A binder for this site on a Ham1 family protein from Bacillota faced a mixed chemical problem: covering a largely helical patch of aromatic and aliphatic side chains while accommodating the polar and charged groups around it. No binding was measured, and every structure and outcome described here came from computational prediction.

Target sequence: MDILVGTTNRNKVLSVESYLKGYAVNILTPDDLGLQVQIDENGKTPIENAKIKALAYYRASHIPTVAFDSGLYFLDLDDEDVRQPKTHVRRVHGKTLSDEEMIAYYGKLASQFEGRLLAAYRNGCCVVYDEKHIYTYMDNKETARAFAFYLCDKPHKLRTPGWPLDSISIDARSMKYFHDLEKDGDDVSRENSEPKEDAQQLHDYAFLRSFCIKAFHLQ

Starting minibinder, 91 residues: MSELEKALKQAFKEAKNLDDFEERLEKIKAKYGVGEGKGKKLVQLFAFYHLLSNGNEDLGLSDEPLTEEDKKEIKKFKKMVLDAVDKVISQ

In silico complex, binder last:
Amino acid sequence: MDILVGTTNRNKVLSVESYLKGYAVNILTPDDLGLQVQIDENGKTPIENAKIKALAYYRASHIPTVAFDSGLYFLDLDDEDVRQPKTHVRRVHGKTLSDEEMIAYYGKLASQFEGRLLAAYRNGCCVVYDEKHIYTYMDNKETARAFAFYLCDKPHKLRTPGWPLDSISIDARSMKYFHDLEKDGDDVSRENSEPKEDAQQLHDYAFLRSFCIKAFHLQ
Amino acid sequence: MSELEKALKQAFKEAKNLDDFEERLEKIKAKYGVGEGKGKKLVQLFAFYHLLSNGNEDLGLSDEPLTEEDKKEIKKFKKMVLDAVDKVISQ
Repeated sequence: MDILVGTTNRNKVLSVESYLKGYAVNILTPDDLGLQVQIDENGKTPIENAKIKALAYYRASHIPTVAFDSGLYFLDLDDEDVRQPKTHVRRVHGKTLSDEEMIAYYGKLASQFEGRLLAAYRNGCCVVYDEKHIYTYMDNKETARAFAFYLCDKPHKLRTPGWPLDSISIDARSMKYFHDLEKDGDDVSRENSEPKEDAQQLHDYAFLRSFCIKAFHLQ
Repeated sequence: MSELEKALKQAFKEAKNLDDFEERLEKIKAKYGVGEGKGKKLVQLFAFYHLLSNGNEDLGLSDEPLTEEDKKEIKKFKKMVLDAVDKVISQ
């Protein structure tokens, strides 16, 4: 069975290959097919954007397609609170913010929560098996809380271009800035964890893999 | 097995939700000392174990009852999580 991974993100392709290892599938990418599809990701939620992408690639190829998107959520607020960034983390009120503008904007939001705004990224996924069989997945909010961090209102001195929120992100257990944990050589990054011990990778292997297997009718 | 390891295993087994586990973990940290990295890993593993234990009935799809294959997969993943917990506790 041919399966299209509707992304240019190599890590997502590798993840789907890992999830479906041992099934009779041929994993394809847009590059493998020479597909150049114009996609307007104007959805407000990770699921909406994942569906927009999966449908666009499915309609261009007629191959069952999986796509992904993520969004930033404030876990102490309702998911539909107008302050939720969701998929529009850098784009606020119709403007694309610079790195420093993002630090200022989200720092001001964090000040409304005494400088401790609980935040997490939540992943959405969509499989288009065909036009009549479309399946979606979203990370559970309780599990997202376990990977949550605080945004604060006092920026660190350090900047990582393209990742402005690292300068206002605080590890929820140690209460240290992400930059200070990296400076100390601590376990801030999950990339330094063994895959079998990384709770996020175990979670995704259980839930995203099971979702993909069922959604592609491989079970 | 050390008294710390026993306390961590007991907290993992007995906590009713993530908040309860975090509260138990803070008491254990105050009494024995637990590194921030170990504590973070245990909180994340607990959240996953708790989700598996409380009947996430769709395992990525909506509404359908768990099949016998689903139940076997859940047991397999719960064992994988407990094995990871044991490794983290023993470090």

In the starting model, binder helix 3 lay across target Ala146, Phe147, Leu202, His203 and Phe207. The following loop reached target Phe211 and Lys214, helix 4 met Tyr205 and Ala206, and helix 2 formed salt bridges with Arg145 and Arg173. Each round was built on, and compared with, the best design so far.

## Round 1: Positions 39 and 44

Replacing Gly39 with Trp and Gln44 with Trp in binder helix 3 was predicted to impair binding. Gly39 had grazed target Arg173, and Gln44 had rested against target Ala146 and Phe147. The variant could not be placed reliably. Two indole rings may have been too bulky, but their effects were not separated, and neither was kept.

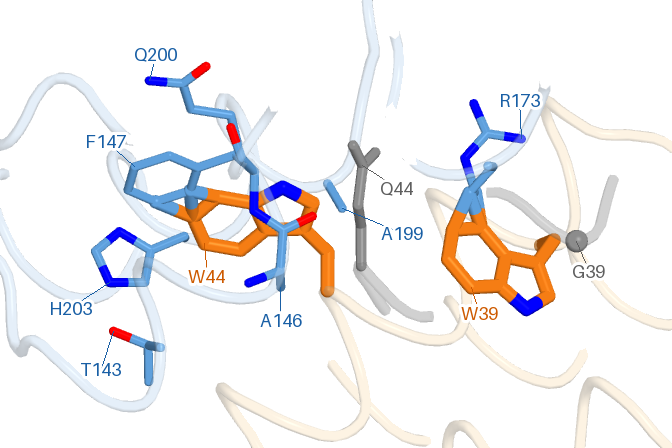
Gly39 to Trp and Gln44 to Trp near target Ala146, Phe147 and Arg173, with old side chains gray, new ones orange and target residues blue. Each close-up shows one of several predicted models, with close polar atoms joined by dashes; the description keeps to bonds found in a majority of the models.

## Round 2: Position 60

Gly60 to Ile, in the binder loop, gave a large predicted loss and was dropped. The glycine had skimmed target Thr136, Tyr137, Phe207 and Phe211, whereas the variant's position was uncertain. A β-branched residue may have suited neither the space nor the loop conformation in this arrangement.

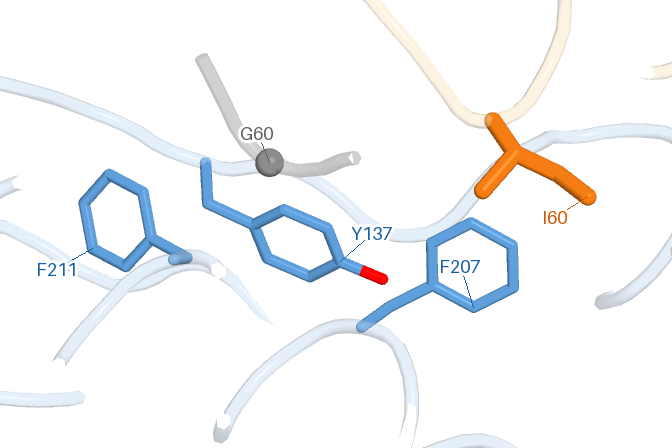
Gly60 to Ile, overlaid on the earlier pose, with target Tyr137, Phe207 and Phe211.

## Round 3: Position 58

Asp58 to Gly, in the same loop, was predicted to improve binding. The aspartate had only brushed target Lys214. Glycine made no lasting contact itself, but the backbone of binder Leu59 gained a hydrogen bond to that lysine, perhaps because the loop could bend more freely. This became the best design so far.

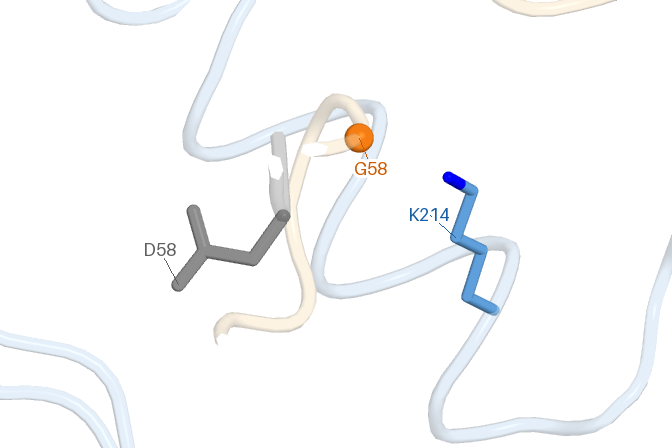
Asp58 to Gly beside target Lys214.

## Round 4: Position 59

The loop replacement Leu59 to Gln came out far behind in the prediction. Leucine had covered part of target Phe207 while its backbone bonded to Lys214, and the variant had no dependable placement. A polar amide was plausibly a poor partner for the phenyl ring. Leu59 stayed.

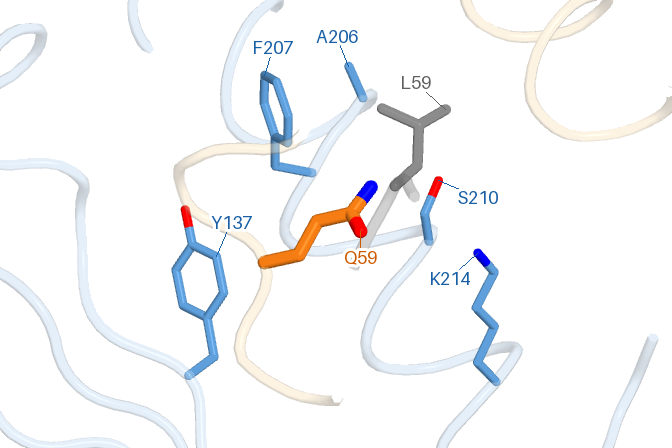
Leu59 to Gln, superimposed on the earlier pose, with target Phe207, Ser210 and Lys214.

## Round 5: Position 77

Phe77 to His, in binder helix 4, was predicted to be advantageous. Both rings lay against target Tyr205 and Ala206, and binder Leu61 gained a contact with target Ala215. A smaller, more polar ring may have suited this spot, though the contacts gave no clear explanation. His77 was carried forward with Gly58.

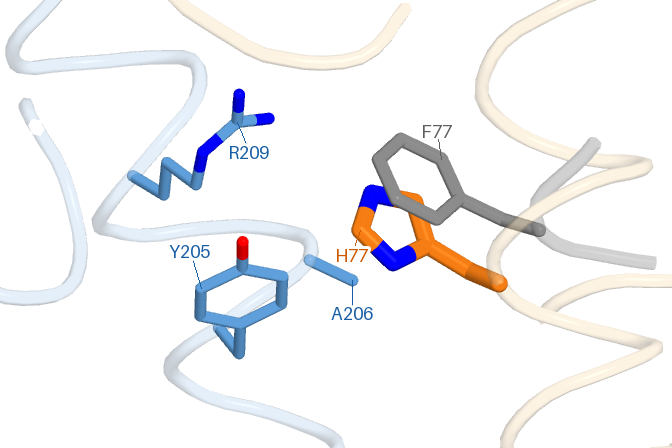
Phe77 to His with target Tyr205, Ala206 and Arg209.

## Round 6: Position 47

With Ala47 to Leu in helix 3, the design was predicted to bind more weakly. Either residue touched target Ala146, so the extra carbons found no new partner. The helix may have sat too close to the target to house them comfortably, and alanine was retained.

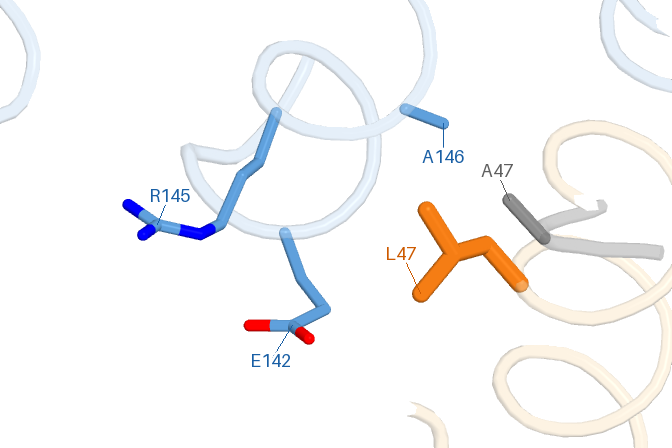
Ala47 to Leu with target Glu142, Arg145 and Ala146.

## Round 7: Position 40

Lys40 to His, also in helix 3, was predicted to be damaging. Lysine had formed a salt bridge with target Asp171, whereas histidine leaned on target Arg173 and Val188. Binder Lys41 gained a salt bridge with target Asp187, and binder Val43 lost touch with Arg173. The shorter, mostly neutral histidine probably could not replace the ion pair, and it was not kept.

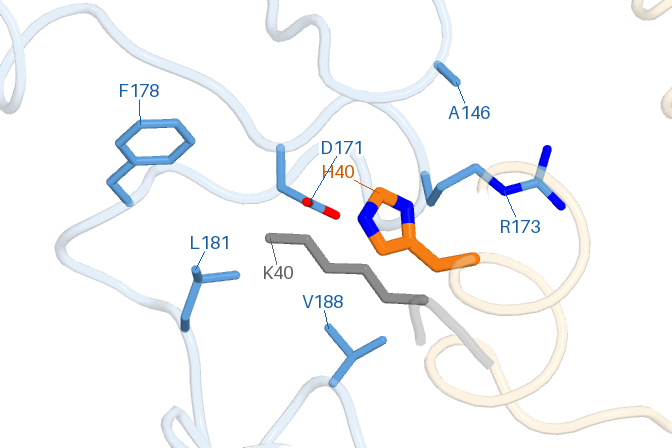
Lys40 to His with target Asp171, Arg173 and Val188.

## Round 8: Positions 45 and 73

Leu45 to Lys in helix 3, together with Glu73 to Phe in helix 4, produced a large predicted loss. Leu45 had met target Ala199, and Glu73 had lain at the fringe of target Arg209. No trustworthy arrangement emerged for the variant. Placing a charge at a nonpolar contact may have been costly, but Phe73 could also have contributed. Both were discarded.

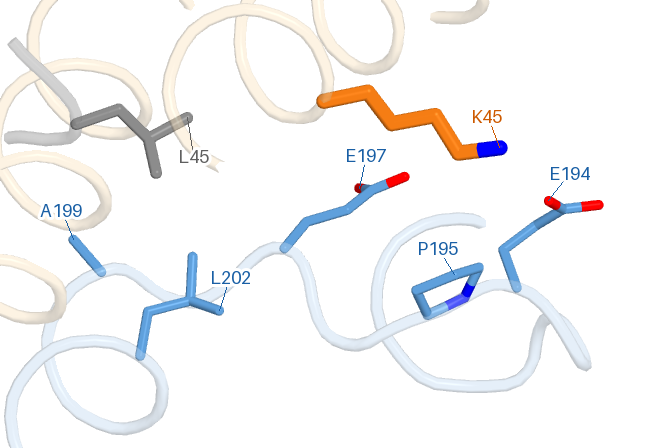
Leu45 to Lys, overlaid on the earlier pose, with target Glu197, Ala199 and Leu202.

## Round 9: Positions 40 and 41

Lys40 to Gln and Lys41 to Arg, neighbours in helix 3, came out behind in the prediction. Gln40 exchanged the salt bridge with target Asp171 for contact with Arg173. Arg41 did not maintain the lysine's pairing with target Asp186, and binder Leu61 left target Ala215. The result again suggested a role for charge at position 40, without isolating it. Both lysines remained.

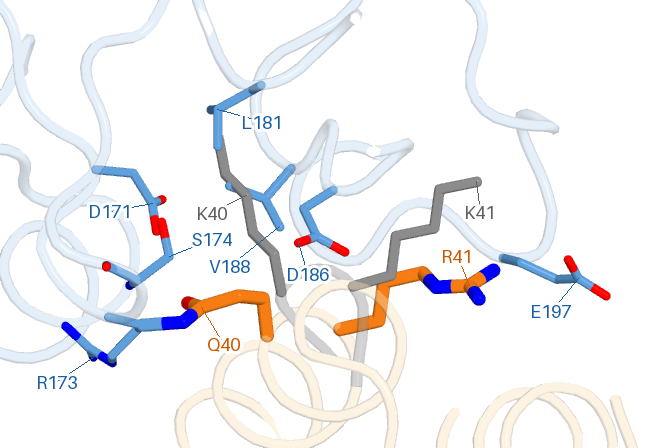
Lys40 to Gln and Lys41 to Arg with target Asp171, Arg173 and Asp186.

## Round 10: Positions 48 and 51

Phe48 to Ile and Leu51 to Gln, both in helix 3, brought a large predicted gain. Ile48 kept the ring's contacts with target Leu202, His203 and Phe207 but not Ala206. Gln51 stayed against Phe207, reached target Asn140 and formed a hydrogen bond with Thr143.

The binder also shifted. Its Gln44 hydrogen-bonded to the backbone of target Ala146, its Val43 moved from target Arg173 to Ala146, and its Lys40 settled against Arg173. Binder Leu59 gave up Phe207 and its hydrogen bond to Lys214. A smaller hydrophobe beside a polar partner may have let the helix seat better, although neither replacement was tested alone. This became the best design so far.

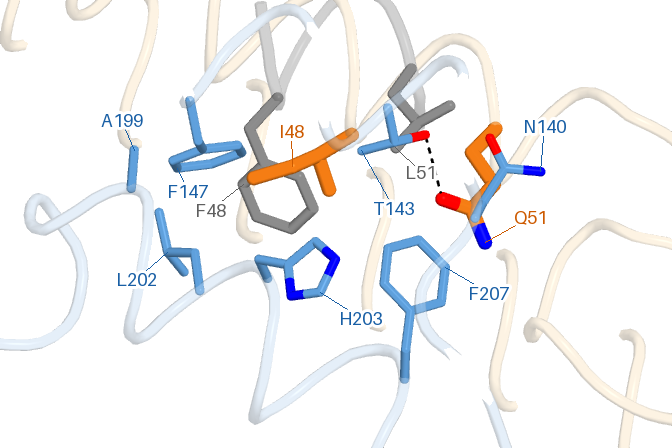
Phe48 to Ile and Leu51 to Gln with target Asn140, Thr143, Leu202, His203 and Phe207.

## Round 11: Positions 39 and 60

Gly39 to Asp in helix 3 and Gly60 to Phe in the loop were predicted to be tolerated, with no net benefit. Where the glycines had made little or no contact, Asp39 formed a salt bridge with target Arg173 and Phe60 lay over target Ser210 and Lys214. Binder Leu59 moved from Ser210 back to Phe207. Position 60 could thus accept a large residue in this pose, but neither replacement was adopted.

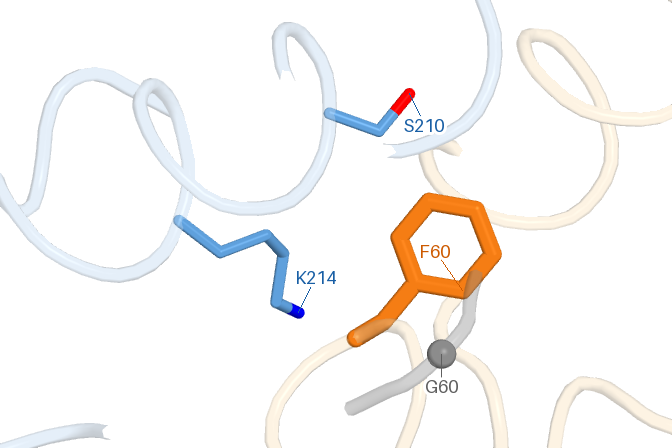
Gly60 to Phe with target Ser210 and Lys214, the earlier binder overlaid on the new pose.

## Round 12: Positions 84 and 87

Ala84 to Leu and Lys87 to Asn, in helix 4, left predicted binding about the same and were not kept. Alanine had grazed target Leu202, and leucine only brushed that residue and Asp198. Position 87 had no consistent partner in either form, so both sites appeared peripheral.

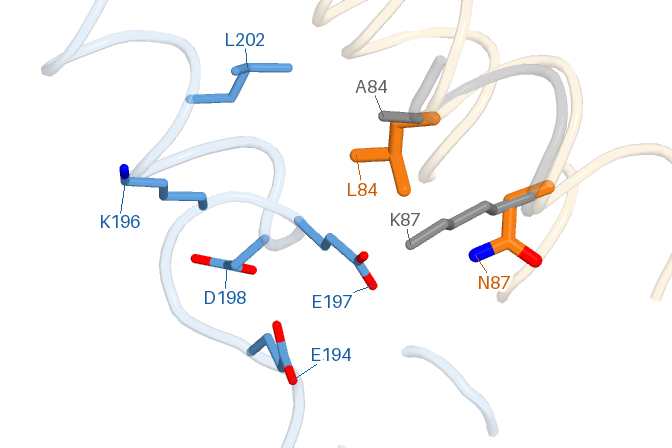
Ala84 to Leu and Lys87 to Asn with target Glu197, Asp198 and Leu202.

## Round 13: Positions 73 and 87

Glu73 to Phe and Lys87 to Asn, in helix 4, were predicted to impair binding and were dropped. The salt bridge from Glu73 to target Arg209 gave way to glancing contacts with target Tyr23, Ser210, Ile213 and Gln219, while position 87 remained unengaged. Binder Glu36 gained a salt bridge with target Arg173, but binder His77 lost its hydrogen bond to Ser210. A poorly seated ring may have disturbed that bond, although Phe73 was not tested alone.

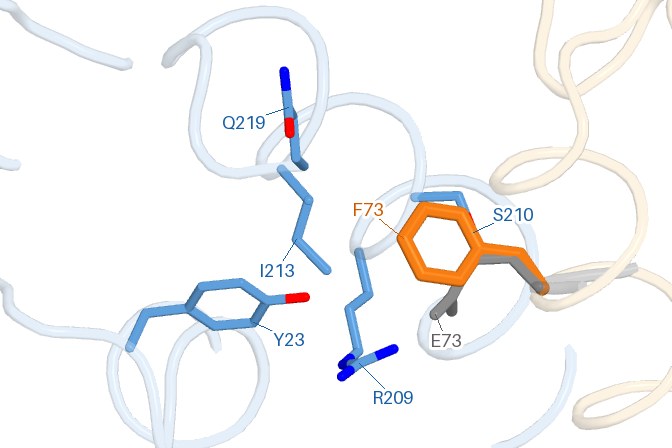
Glu73 to Phe with target Tyr23, Arg209, Ser210, Ile213 and Gln219.

## Round 14: Position 47

Ala47 to Leu, now made on the shifted helix 3, was predicted to be severely damaging. Alanine had nestled against target Thr143, whereas leucine met Arg145 and Ala146. Binder Gln51 gained contact with Thr143, but binder Val43 and Ile48 parted from target Ala146 and Phe207, respectively. The larger side chain seemed to prop the helix away, and Ala47 stayed.

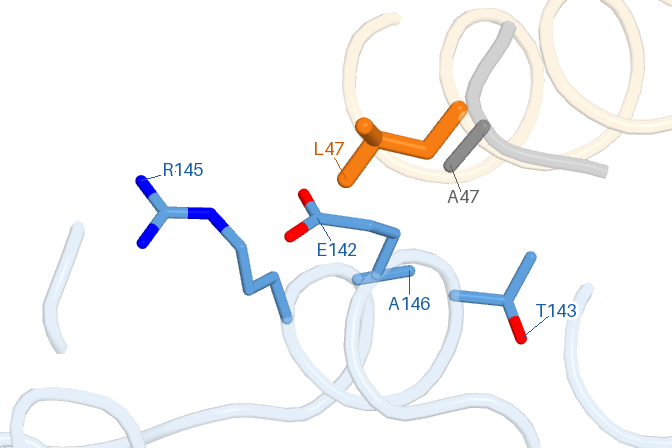
Ala47 to Leu with target Glu142, Thr143, Arg145 and Ala146.

## Round 15: Position 73

Glu73 to Pro, in helix 4, came out level in the prediction and was not adopted. Proline traded the salt bridge with target Arg209 for contact with Ile213. Binder Leu52 met target Ala206, binder Asp70 rested against target Lys214, and binder His77 hydrogen-bonded to the Ala206 backbone. These contacts may have offset both the missing ion pair and proline's usual cost in a helix.

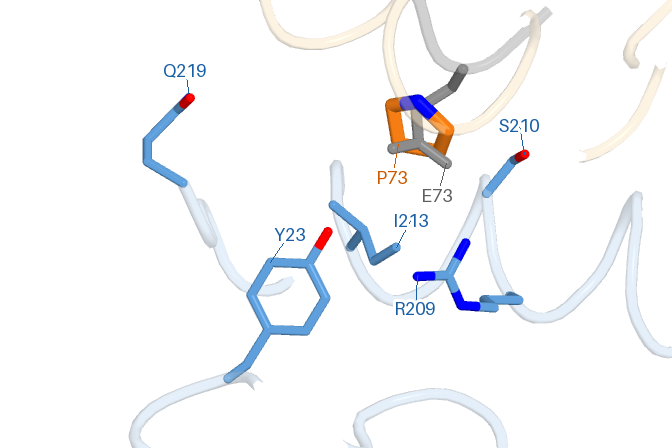
Glu73 to Pro with target Arg209, Ser210 and Ile213.

## Round 16: Positions 51 and 61

Gln51 to Phe in helix 3 and Leu61 to Lys in the loop gave a predicted loss. Phe51 touched target Asn140, Glu142, Thr143 and Phe207 but lacked glutamine's hydrogen bond to Thr143. Lys61 abandoned leucine's contacts with target Phe211 and Lys214, possibly repelled by the latter. Either replacement could have been responsible, and neither was kept.

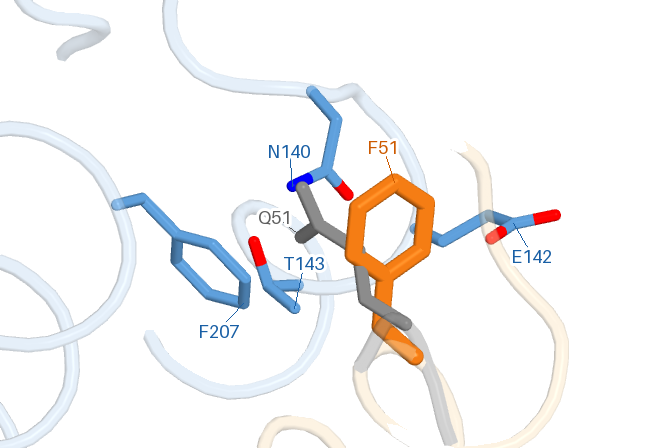
Gln51 to Phe with target Asn140, Glu142, Thr143 and Phe207.

## Round 17: Positions 61 and 84

Leu61 to Tyr in the loop and Ala84 to Thr in helix 4 were predicted to be neutral. Tyrosine preserved the contacts with target Phe211 and Lys214 and added Tyr137 and Ser210, while binder Leu59 lost Ser210. Thr84 met target Leu202 more fully than alanine had. The broader coverage brought no evident advantage, so the best design so far stood.

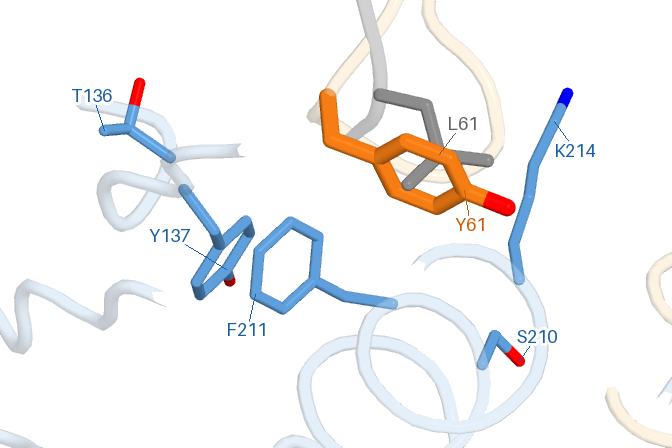
Leu61 to Tyr with target Tyr137, Ser210, Phe211 and Lys214.

## Round 18: Positions 47 and 84

With Ala47 to Leu in helix 3 and Ala84 to Glu in helix 4, the design was predicted to bind far more weakly. Position 47 again moved from target Thr143 to Arg145 and Ala146, and binder Val43, Ile48 and Gln51 lost target Ala146, Phe207 and Asn140, respectively. Glu84 reached target Leu202 but lay near the like charge of Glu197. Leu47 alone had caused a large predicted loss, so any cost of Glu84 was unresolved. Both were rejected.

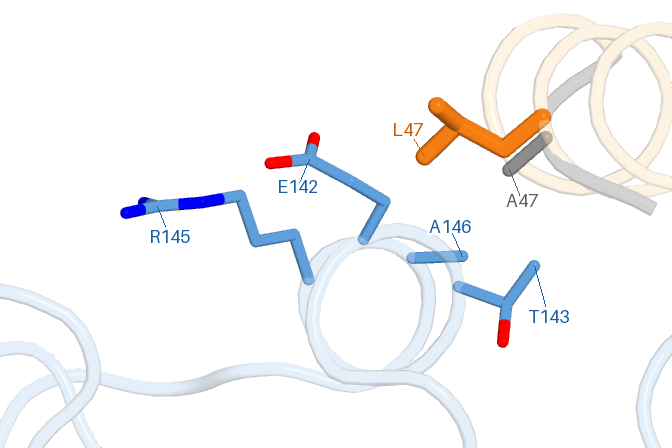
Ala47 to Leu beside target Thr143, Arg145 and Ala146.

## The resulting design

The best design overall came from round 10 and finished far ahead of the start in the prediction. It carried Phe48 to Ile, Leu51 to Gln, Asp58 to Gly and Phe77 to His.

Final sequence: MSELEKALKQAFKEAKNLDDFEERLEKIKAKYGVGEGKGKKLVQLFAIYHQLSNGNEGLGLSDEPLTEEDKKEIKKHKKMVLDAVDKVISQ

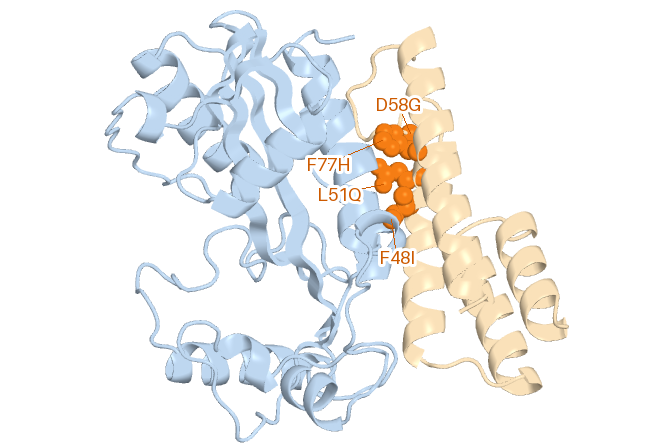
The whole final complex, with the target pale blue, the binder pale orange and side chains that differ from the start as orange spheres.

The predictions favored a closely seated helix 3. On the binder, that meant a positive Lys40 for target Asp171, an amide at 44 for the Ala146 backbone, and a small Ala47 against Thr143. They also favored the combination of aliphatic Ile48, over target Leu202, His203 and Phe207, with hydrogen-bonding Gln51 at Thr143. Beyond that helix, they preferred glycine at 58, leucine or tyrosine at 61 against target Phe211, and histidine at 77 beside target Tyr205 and Ser210. Extra contacts from binder positions 39, 60 and 84 offered no predicted gain.

The predictions argued against leucine at 47, loss of charge at 40 and, in the earlier pose, glutamine at 59 or isoleucine at 60. Tryptophans at 39 and 44, lysine at 45 or 61, and phenylalanine at 51 or 73 were also disfavored, though only in paired replacements.